# Designing a nanobody against a Lentimicrobiaceae ATPase

Target, an ATPase sequence from a Lentimicrobiaceae bacterium: MFKVAITGPESTGKSTLAEKLAHHYKTDFVPEYSRTYLENFEGRYTEDDVVEIAKGQHNLILEEERKLSAKTQQVTSLLIADTEIVVCKIWVEYVFKHSNTIIDEILKQQDFDLYLLCDIDLPWTYDPLRENPNIEERKELFEIYRNTLEQMKVPFEIVSGDNEVRVNNAIKVIEKYRHE

Starting nanobody, numbered sequentially along the chain: QVQLQESGGGLVQAGGSLRLSCAASERTFRLAEMGWFRQGPGKEREFAAAIQAFFGTAYYADSVKGRFTISRDNDKNTVYLQMNSLKPDDTAVYYCAAAEVPVSVGTDLESEYDYWGQGTQVTVSS

The two are predicted to dock like this:
Amino acid sequence: MFKVAITGPESTGKSTLAEKLAHHYKTDFVPEYSRTYLENFEGRYTEDDVVEIAKGQHNLILEEERKLSAKTQQVTSLLIADTEIVVCKIWVEYVFKHSNTIIDEILKQQDFDLYLLCDIDLPWTYDPLRENPNIEERKELFEIYRNTLEQMKVPFEIVSGDNEVRVNNAIKVIEKYRHE
Amino acid sequence: QVQLQESGGGLVQAGGSLRLSCAASERTFRLAEMGWFRQGPGKEREFAAAIQAFFGTAYYADSVKGRFTISRDNDKNTVYLQMNSLKPDDTAVYYCAAAEVPVSVGTDLESEYDYWGQGTQVTVSS
Repeated sequence: MFKVAITGPESTGKSTLAEKLAHHYKTDFVPEYSRTYLENFEGRYTEDDVVEIAKGQHNLILEEERKLSAKTQQVTSLLIADTEIVVCKIWVEYVFKHSNTIIDEILKQQDFDLYLLCDIDLPWTYDPLRENPNIEERKELFEIYRNTLEQMKVPFEIVSGDNEVRVNNAIKVIEKYRHE
Repeated sequence: QVQLQESGGGLVQAGGSLRLSCAASERTFRLAEMGWFRQGPGKEREFAAAIQAFFGTAYYADSVKGRFTISRDNDKNTVYLQMNSLKPDDTAVYYCAAAEVPVSVGTDLESEYDYWGQGTQVTVSS
């Protein structure tokens, strides 16, 4: 089994990429658990809720792994996850201004073969004379994701481009790593 | 320093709709919460709605739940308050507010918010 995580800042097309990759490989993907958890949420979420989201996301990934492993001749089976525990780690540290031991312990159990870090697609709209606060925020978050993946010493590749270009680049990278 | 600027207020007939906007200045990416308070004639300022950072979980005062919707556009550093089925009792100055750290629910909710806009008037006629 080859396990791929799609990660990165908000509004970078993670869920769209996950869905299109799952379609291409004729499989399902593990959805982002935070959406399910927060959909009917009442009141303010707390740090404890982010911990529960991390546990839920991890359990969904393990459940999909078990499901895929139960099939015979799964030599080339592919698990695709729309987000994983790095998102929860960055979430807690970025919003709550400190680390969370439970999330960090869950992250140590994570064993993806490849992380796809979704790029912020700014090159043709970038103008150094016109600073956009959202652009700078996305750049900062992207660098936090990249540095986190580097410190984890996991295989990752940045996926860039718009819709179809991004999907094709992701496929090329997945096939490269699958056949090593 | 974060600066907040409200817009979209005005006069509307009862049963009508209005959309408020709050544009934040350059450093919204570290704000834990943004929201709306309102102050009606002769009343204390009260909480209306808020949205939390990172994943935009919305939360509402009982008096507006089901009629008002708060949303966030991270690309524009802007928070919106969509107000539907407006009543004369919704007449107030509406203030945008933001908290730099997560808000603790206590006896003085307003003190948890660090940044405030100047307010925009909403008047709902009978």

All structures and changes in binding here are computed predictions, not measurements.

## 1. Positions 26, 29, 33 and 59

The binder's Phe29 rests on target Tyr94 and Glu137, its Glu33 pairs with Arg44, and its Tyr59 lies against Gly43 and Arg44. Its Glu26 has no lasting contact. Should changing glutamate 26 to methionine, phenylalanine 29 to asparagine, glutamate 33 to tryptophan and tyrosine 59 to aspartate enhance or reduce affinity?

It is expected to reduce it greatly, and the complex cannot be modelled reliably. Losing aromatic packing and a salt bridge is a plausible cause, but no single change can be blamed.

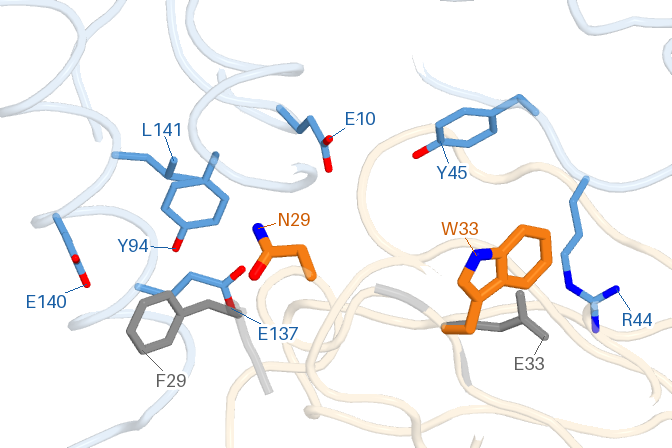
Phenylalanine 29 to asparagine and glutamate 33 to tryptophan, overlaid on the earlier pose near Arg44, Tyr94 and Glu137 (old side chains gray, new orange, target blue). These views use one predicted model apiece and draw its polar contacts as dashes; some don't hold up in repeat predictions, and the text doesn't count them.

## 2. Position 57

In CDR2, Thr57 touches target Tyr45. Does changing threonine 57 to histidine help or hurt?

It helps predicted binding and is kept. Histidine still meets Tyr45, reaches Leu38 and Phe41, and hydrogen-bonds to the Gly43 backbone. A larger polar ring probably suits this mix of hydrophobic side chains and exposed backbone.

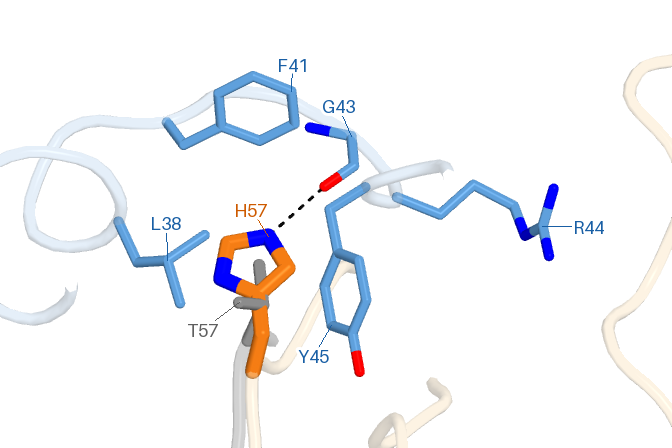
Threonine 57 to histidine, with target Leu38, Phe41, Gly43 and Tyr45.

## 3. Position 108

Asp108, in CDR3, has no persistent contact with the target. Would a colleague be right that changing aspartate 108 to proline weakens binding?

No, predicted binding is stronger, and the change stays. Proline settles against target Arg44. Its ring may also stiffen the loop, or removing the charge may help beside this largely acidic target.

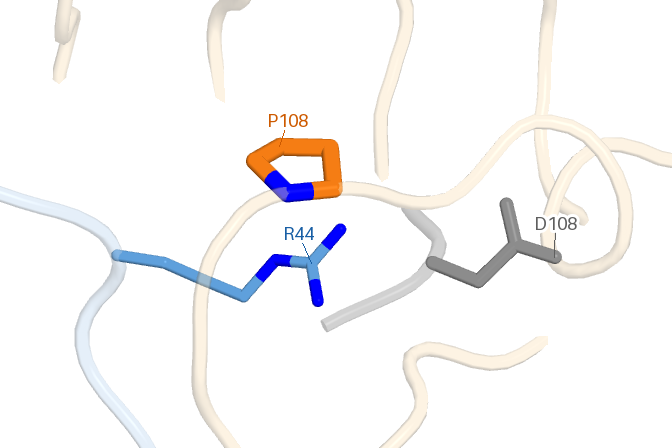
Aspartate 108 to proline beside target Arg44, with the old binder overlaid on the new pose.

## 4. Positions 29, 52, 55 and 59

Binder Phe29 contacts target Tyr94, Glu137 and Glu140, while Gln52 and Tyr59 hydrogen-bond to the Tyr45 backbone and Arg44, respectively. Binder Phe55 lies among Glu10, Ser34, Leu38 and Trp91. Is it favourable to change phenylalanine 29 to tyrosine, glutamine 52 to methionine, phenylalanine 55 to arginine and tyrosine 59 to serine?

No, the prediction is strongly unfavourable. Arginine gains salt bridges to target Glu10 and Glu32 but leaves Leu38. Methionine cannot make glutamine's hydrogen bond, serine loses tyrosine's packing, and binder His57 lets go of Phe41 and Gly43. The new charge pairs apparently cannot offset the combined losses.

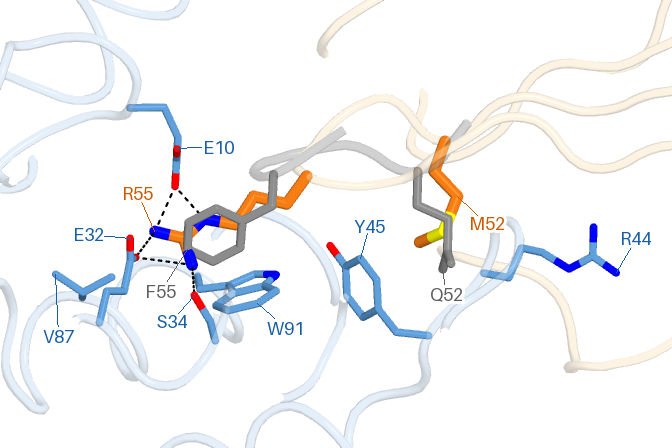
Phenylalanine 55 to arginine and glutamine 52 to methionine, with target Glu10, Glu32, Tyr45 and Trp91.

## 5. Position 32

Ala32, in CDR1, just grazes target Val95. Is changing alanine 32 to tryptophan expected to raise or lower affinity?

It is expected to lower it sharply. Tryptophan finds no stable contact, and binder Phe29 and Phe54 lose their packing on target Glu137 and Tyr94. The bulk probably displaces neighbouring loops.

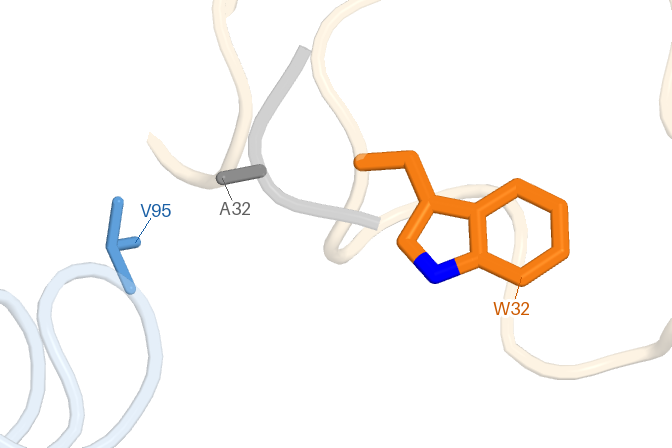
Alanine 32 to tryptophan, near target Val95.

## 6. Position 102

Pro102, in CDR3, sits against target Val95 and Phe96. Does changing proline 102 to glycine help or hurt?

It helps in the prediction and is carried forward. Glycine has the backbone NH that proline lacks, and a backbone-to-backbone hydrogen bond forms with Val95. Binder Val101 now packs against Phe96. The closer fit probably outweighs losing the ring.

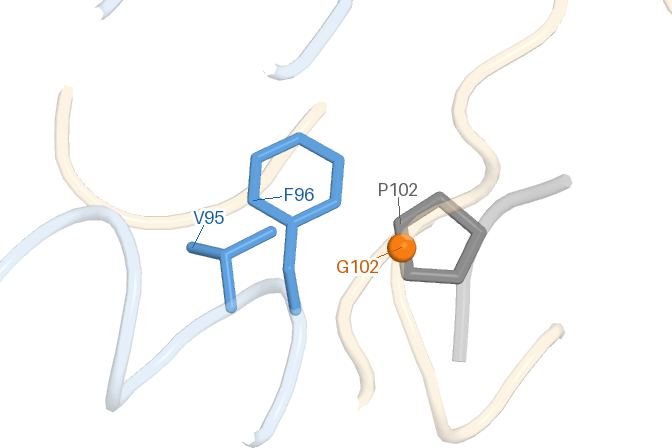
Proline 102 to glycine, with target Val95 and Phe96.

## 7. Position 100

The binder's Glu100 only brushes target Lys97. Is it true that changing glutamate 100 to aspartate gives poorer binding than the best design so far?

No, predicted binding is comparable, and glutamate stays. Aspartate is just as loosely associated with Lys97, so the acid's length seems unimportant.

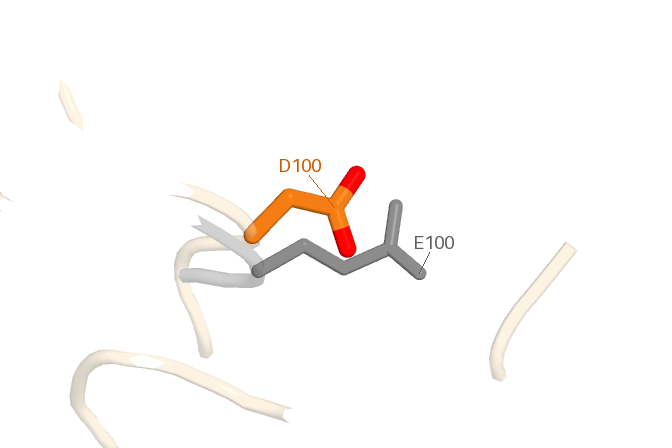
Glutamate 100 to aspartate, with no target residue near enough to draw.

## 8. Position 53

The backbone of binder Ala53 hydrogen-bonds to target Tyr45. Could changing alanine 53 to valine be favourable?

No, it is predicted to be unfavourable. Valine keeps that bond and reaches target Tyr94, but binder Phe29 and Asn74 lose contacts with Glu137, and binder Tyr113 loses its bond to Arg44. The branched side chain may nudge the binder out of place.

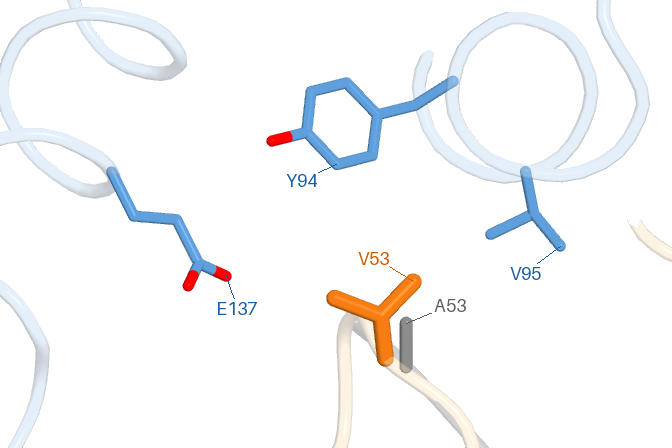
Alanine 53 to valine, with target Tyr94, Val95 and Glu137.

## 9. Position 52

Binder Gln52 lies along target Arg44 and Tyr45, hydrogen-bonding to the latter's backbone. Should changing glutamine 52 to aspartate enhance or reduce affinity?

A large reduction is expected. Aspartate still bonds to Tyr45 but forms no salt bridge with Arg44. The binder shifts, and its Ala53 loses the bond to Tyr45. Glutamine's reach and its ability to donate a hydrogen bond probably both matter.

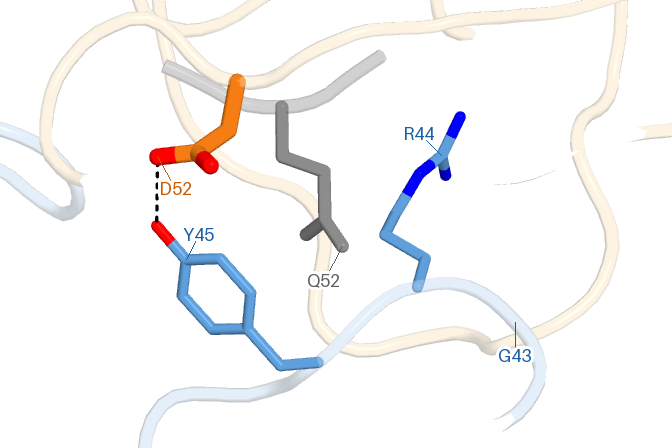
Glutamine 52 to aspartate, with target Gly43, Arg44 and Tyr45.

## 10. Position 102

Binder Gly102 bonds to target Val95, backbone to backbone. Does changing glycine 102 to alanine help or hurt?

It hurts predicted binding. Alanine keeps the bond and adds packing on Val95 and Phe96, while binder Tyr113 loses its bond to Arg44. Since glycine also beats proline, the loop may need its flexibility or tiny size.

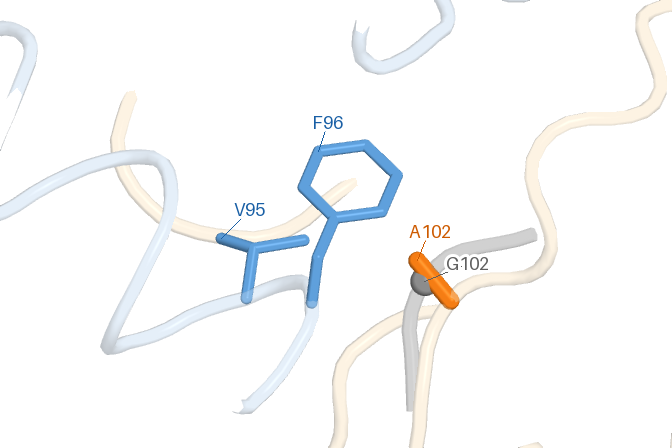
Glycine 102 to alanine, with target Val95 and Phe96.

## 11. Position 27

Arg27, in CDR1, forms a salt bridge with target Glu136. Is a colleague right to suspect that changing arginine 27 to lysine weakens binding?

No, the two are predicted to bind similarly, and arginine stays. Lysine hardly reaches Glu136, suggesting that this salt bridge contributes little.

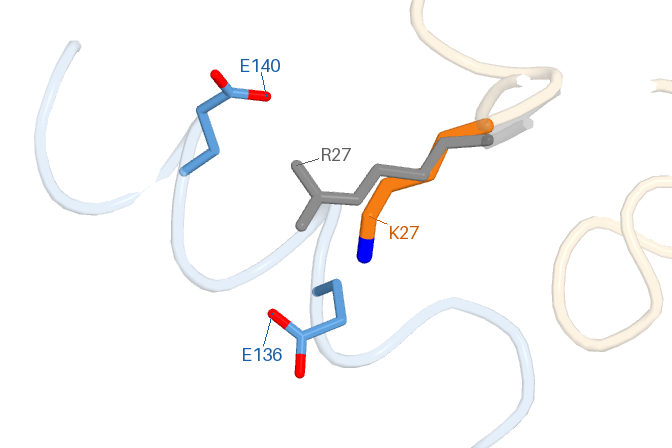
Arginine 27 to lysine, with target Glu136 and Glu140.

## 12. Position 29

Binder Phe29 now leans on target Glu136 and Glu137. Is changing phenylalanine 29 to tyrosine, on its own, favourable?

It is predicted to be neutral and is not kept. Tyrosine retains the Glu137 contact and gains no hydrogen bond, so either ring seems to serve. This also suggests that the other changes cause the drop in design 4.

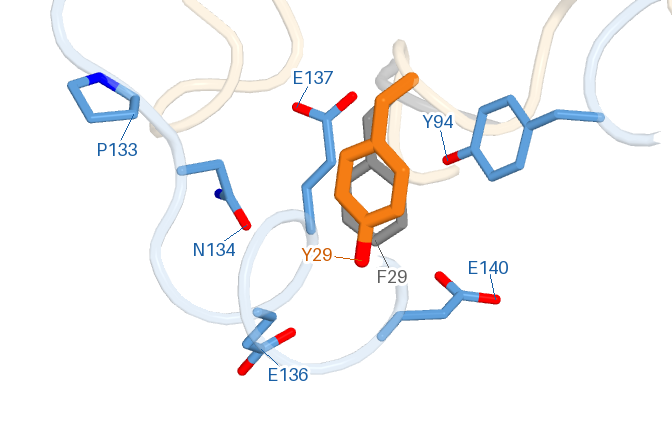
Phenylalanine 29 to tyrosine, with target Tyr94, Glu136 and Glu137.

## 13. Position 59

Binder Tyr59 covers target Gly43 and Arg44 and hydrogen-bonds to the arginine. Is changing tyrosine 59 to arginine expected to raise or lower affinity?

It is expected to lower it greatly, with no dependable pose emerging. Repulsion from Arg44 may contribute. However, the designs with aspartate or serine here also fare badly, albeit with other changes, hinting that the ring itself matters.

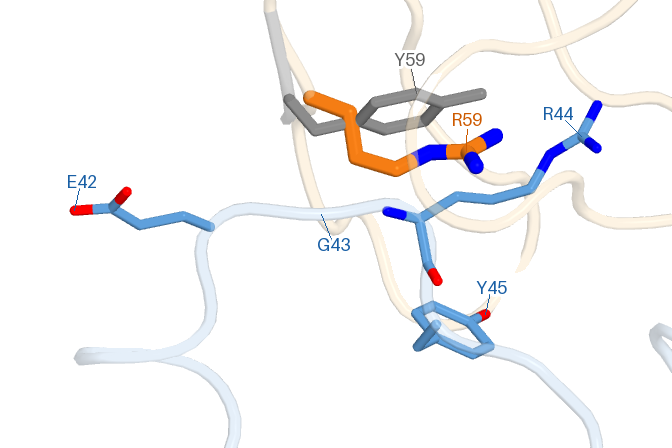
Tyrosine 59 to arginine, overlaid on the earlier pose beside target Glu42, Gly43, Arg44 and Tyr45.

## 14. Positions 55, 100, 104 and 112

Binder Phe55 nestles among target Glu10, Ser34, Leu38 and Trp91. In CDR3, Glu100 skims target Lys97, Ser104 skims Thr46, Glu47 and Phe96, and Glu112 pairs with Arg44. Does changing phenylalanine 55 to tyrosine, glutamate 100 to valine, serine 104 to asparagine and glutamate 112 to aspartate help or hurt?

The set helps predicted binding, and all four are kept. Tyrosine adds hydrogen bonds to target Glu32 and Ser34. Asparagine bonds to Glu47 and packs against Phe96, aspartate keeps the Arg44 salt bridge and adds packing there, and valine remains marginal. A closer polar fit may explain the gain, but this design cannot apportion credit.

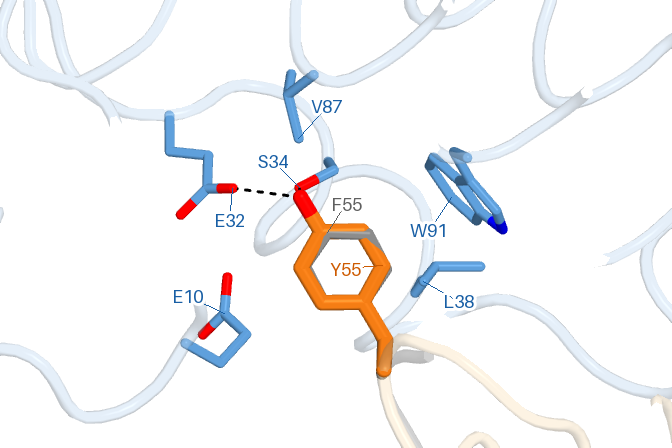
Phenylalanine 55 to tyrosine, with target Glu32, Ser34, Leu38 and Trp91.

## 15. Position 108

Binder Pro108 now makes only glancing contact with target Arg44. Is it true that changing proline 108 to glutamate gives poorer binding than the best design so far?

Yes, predicted binding is far poorer, and no convincing pose is found. So light a contact cannot explain this. With aspartate also inferior, the loop may need proline's rigidity or tolerate acids poorly here.

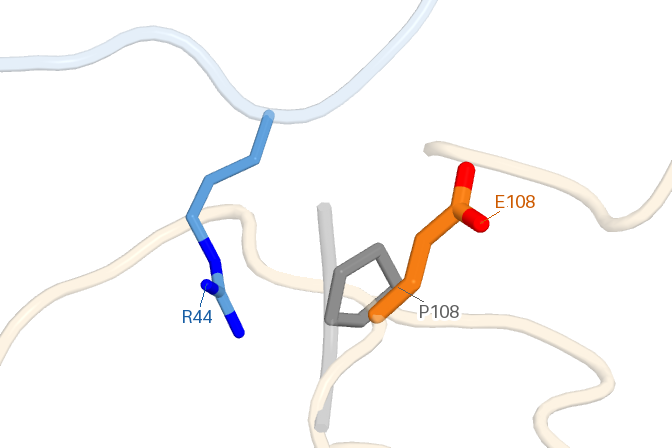
Proline 108 to glutamate, overlaid on the earlier pose beside target Arg44.

## 16. Position 30

Arg30, in CDR1, makes a salt bridge with target Glu140. Would changing arginine 30 to lysine be favourable?

The prediction is neutral, so arginine stays. Lysine only grazes target Lys97 and Glu140, so this salt bridge also appears dispensable.

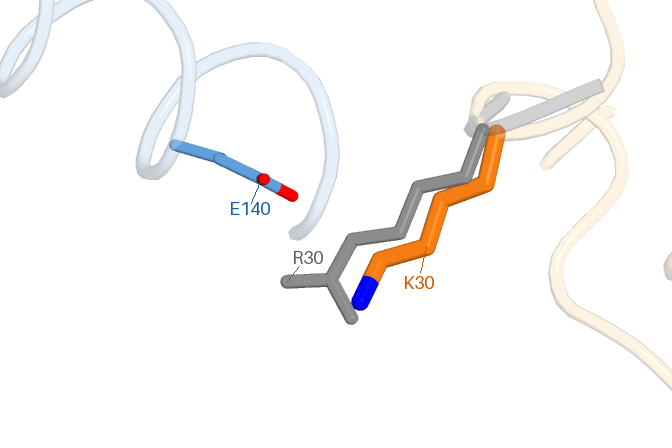
Arginine 30 to lysine, near target Glu140.

## 17. Position 55

Binder Tyr55 packs against target Glu10, Leu38 and Trp91 and hydrogen-bonds to Glu32 and Ser34. Should changing tyrosine 55 to phenylalanine enhance or reduce affinity?

It is expected to do neither, and tyrosine stays. The hydrogen bonds vanish but most packing remains. The ring therefore seems to matter more than the hydroxyl, and the gain in design 14 probably comes from among its CDR3 changes.

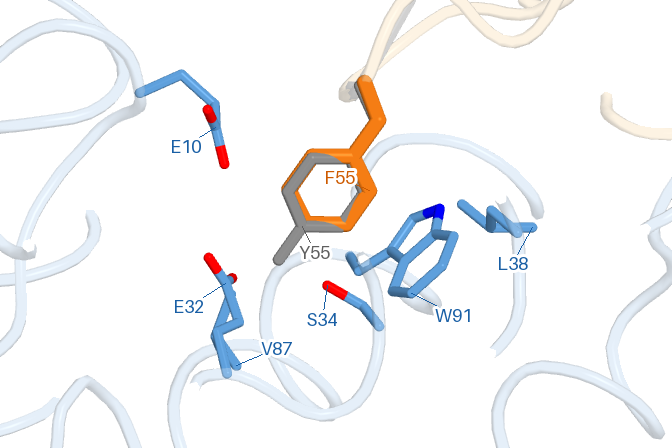
Tyrosine 55 to phenylalanine, with target Glu32, Ser34, Leu38 and Trp91.

## What does this target want from a binder?

Design 14 is the best overall, with a confidently modelled interface and far better predicted binding than the start. It carries Tyr55, His57, Val100, Gly102, Asn104, Pro108 and Asp112.

Its sequence: QVQLQESGGGLVQAGGSLRLSCAASERTFRLAEMGWFRQGPGKEREFAAAIQAFYGHAYYADSVKGRFTISRDNDKNTVYLQMNSLKPDDTAVYYCAAAVVGVNVGTPLESDYDYWGQGTQVTVSS

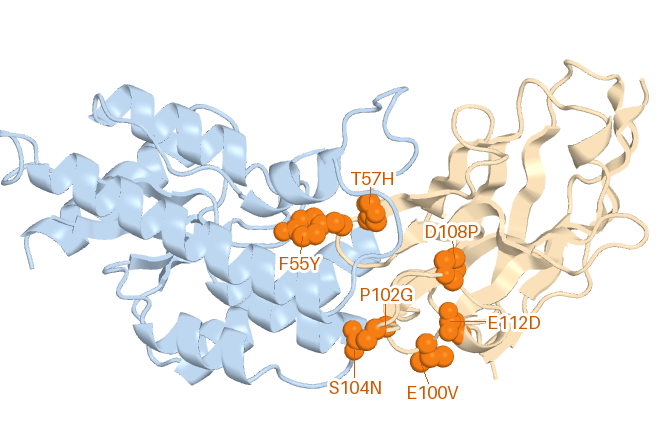
The final complex, with the target pale blue, the binder pale orange and the changed side chains as orange spheres.

The predictions favour a CDR2 fitted closely to target Gly43, Arg44 and Tyr45, with glutamine at binder position 52, small alanine at 53, histidine at 57 and tyrosine at 59. Binder Phe54, never varied, sits among target Val87, Ile90, Trp91, Tyr94 and Leu141. Either phenylalanine or tyrosine serves at binder positions 55 and 29.

In CDR3, they favour glycine at 102 for a close backbone approach to target Val95, and proline at 108. Binder Asn104 holds target Glu47, while binder Glu33 and Asp112 pair with Arg44, though their separate contributions are untested. Arginine and lysine do equally well at binder positions 27 and 30.

The predictions argue against added bulk at binder positions 32, 53 and 102, aspartate at 52, arginine at 59 and acids at 108. They also favour judging a new contact by what it costs elsewhere, since several designs gain one and still come out worse.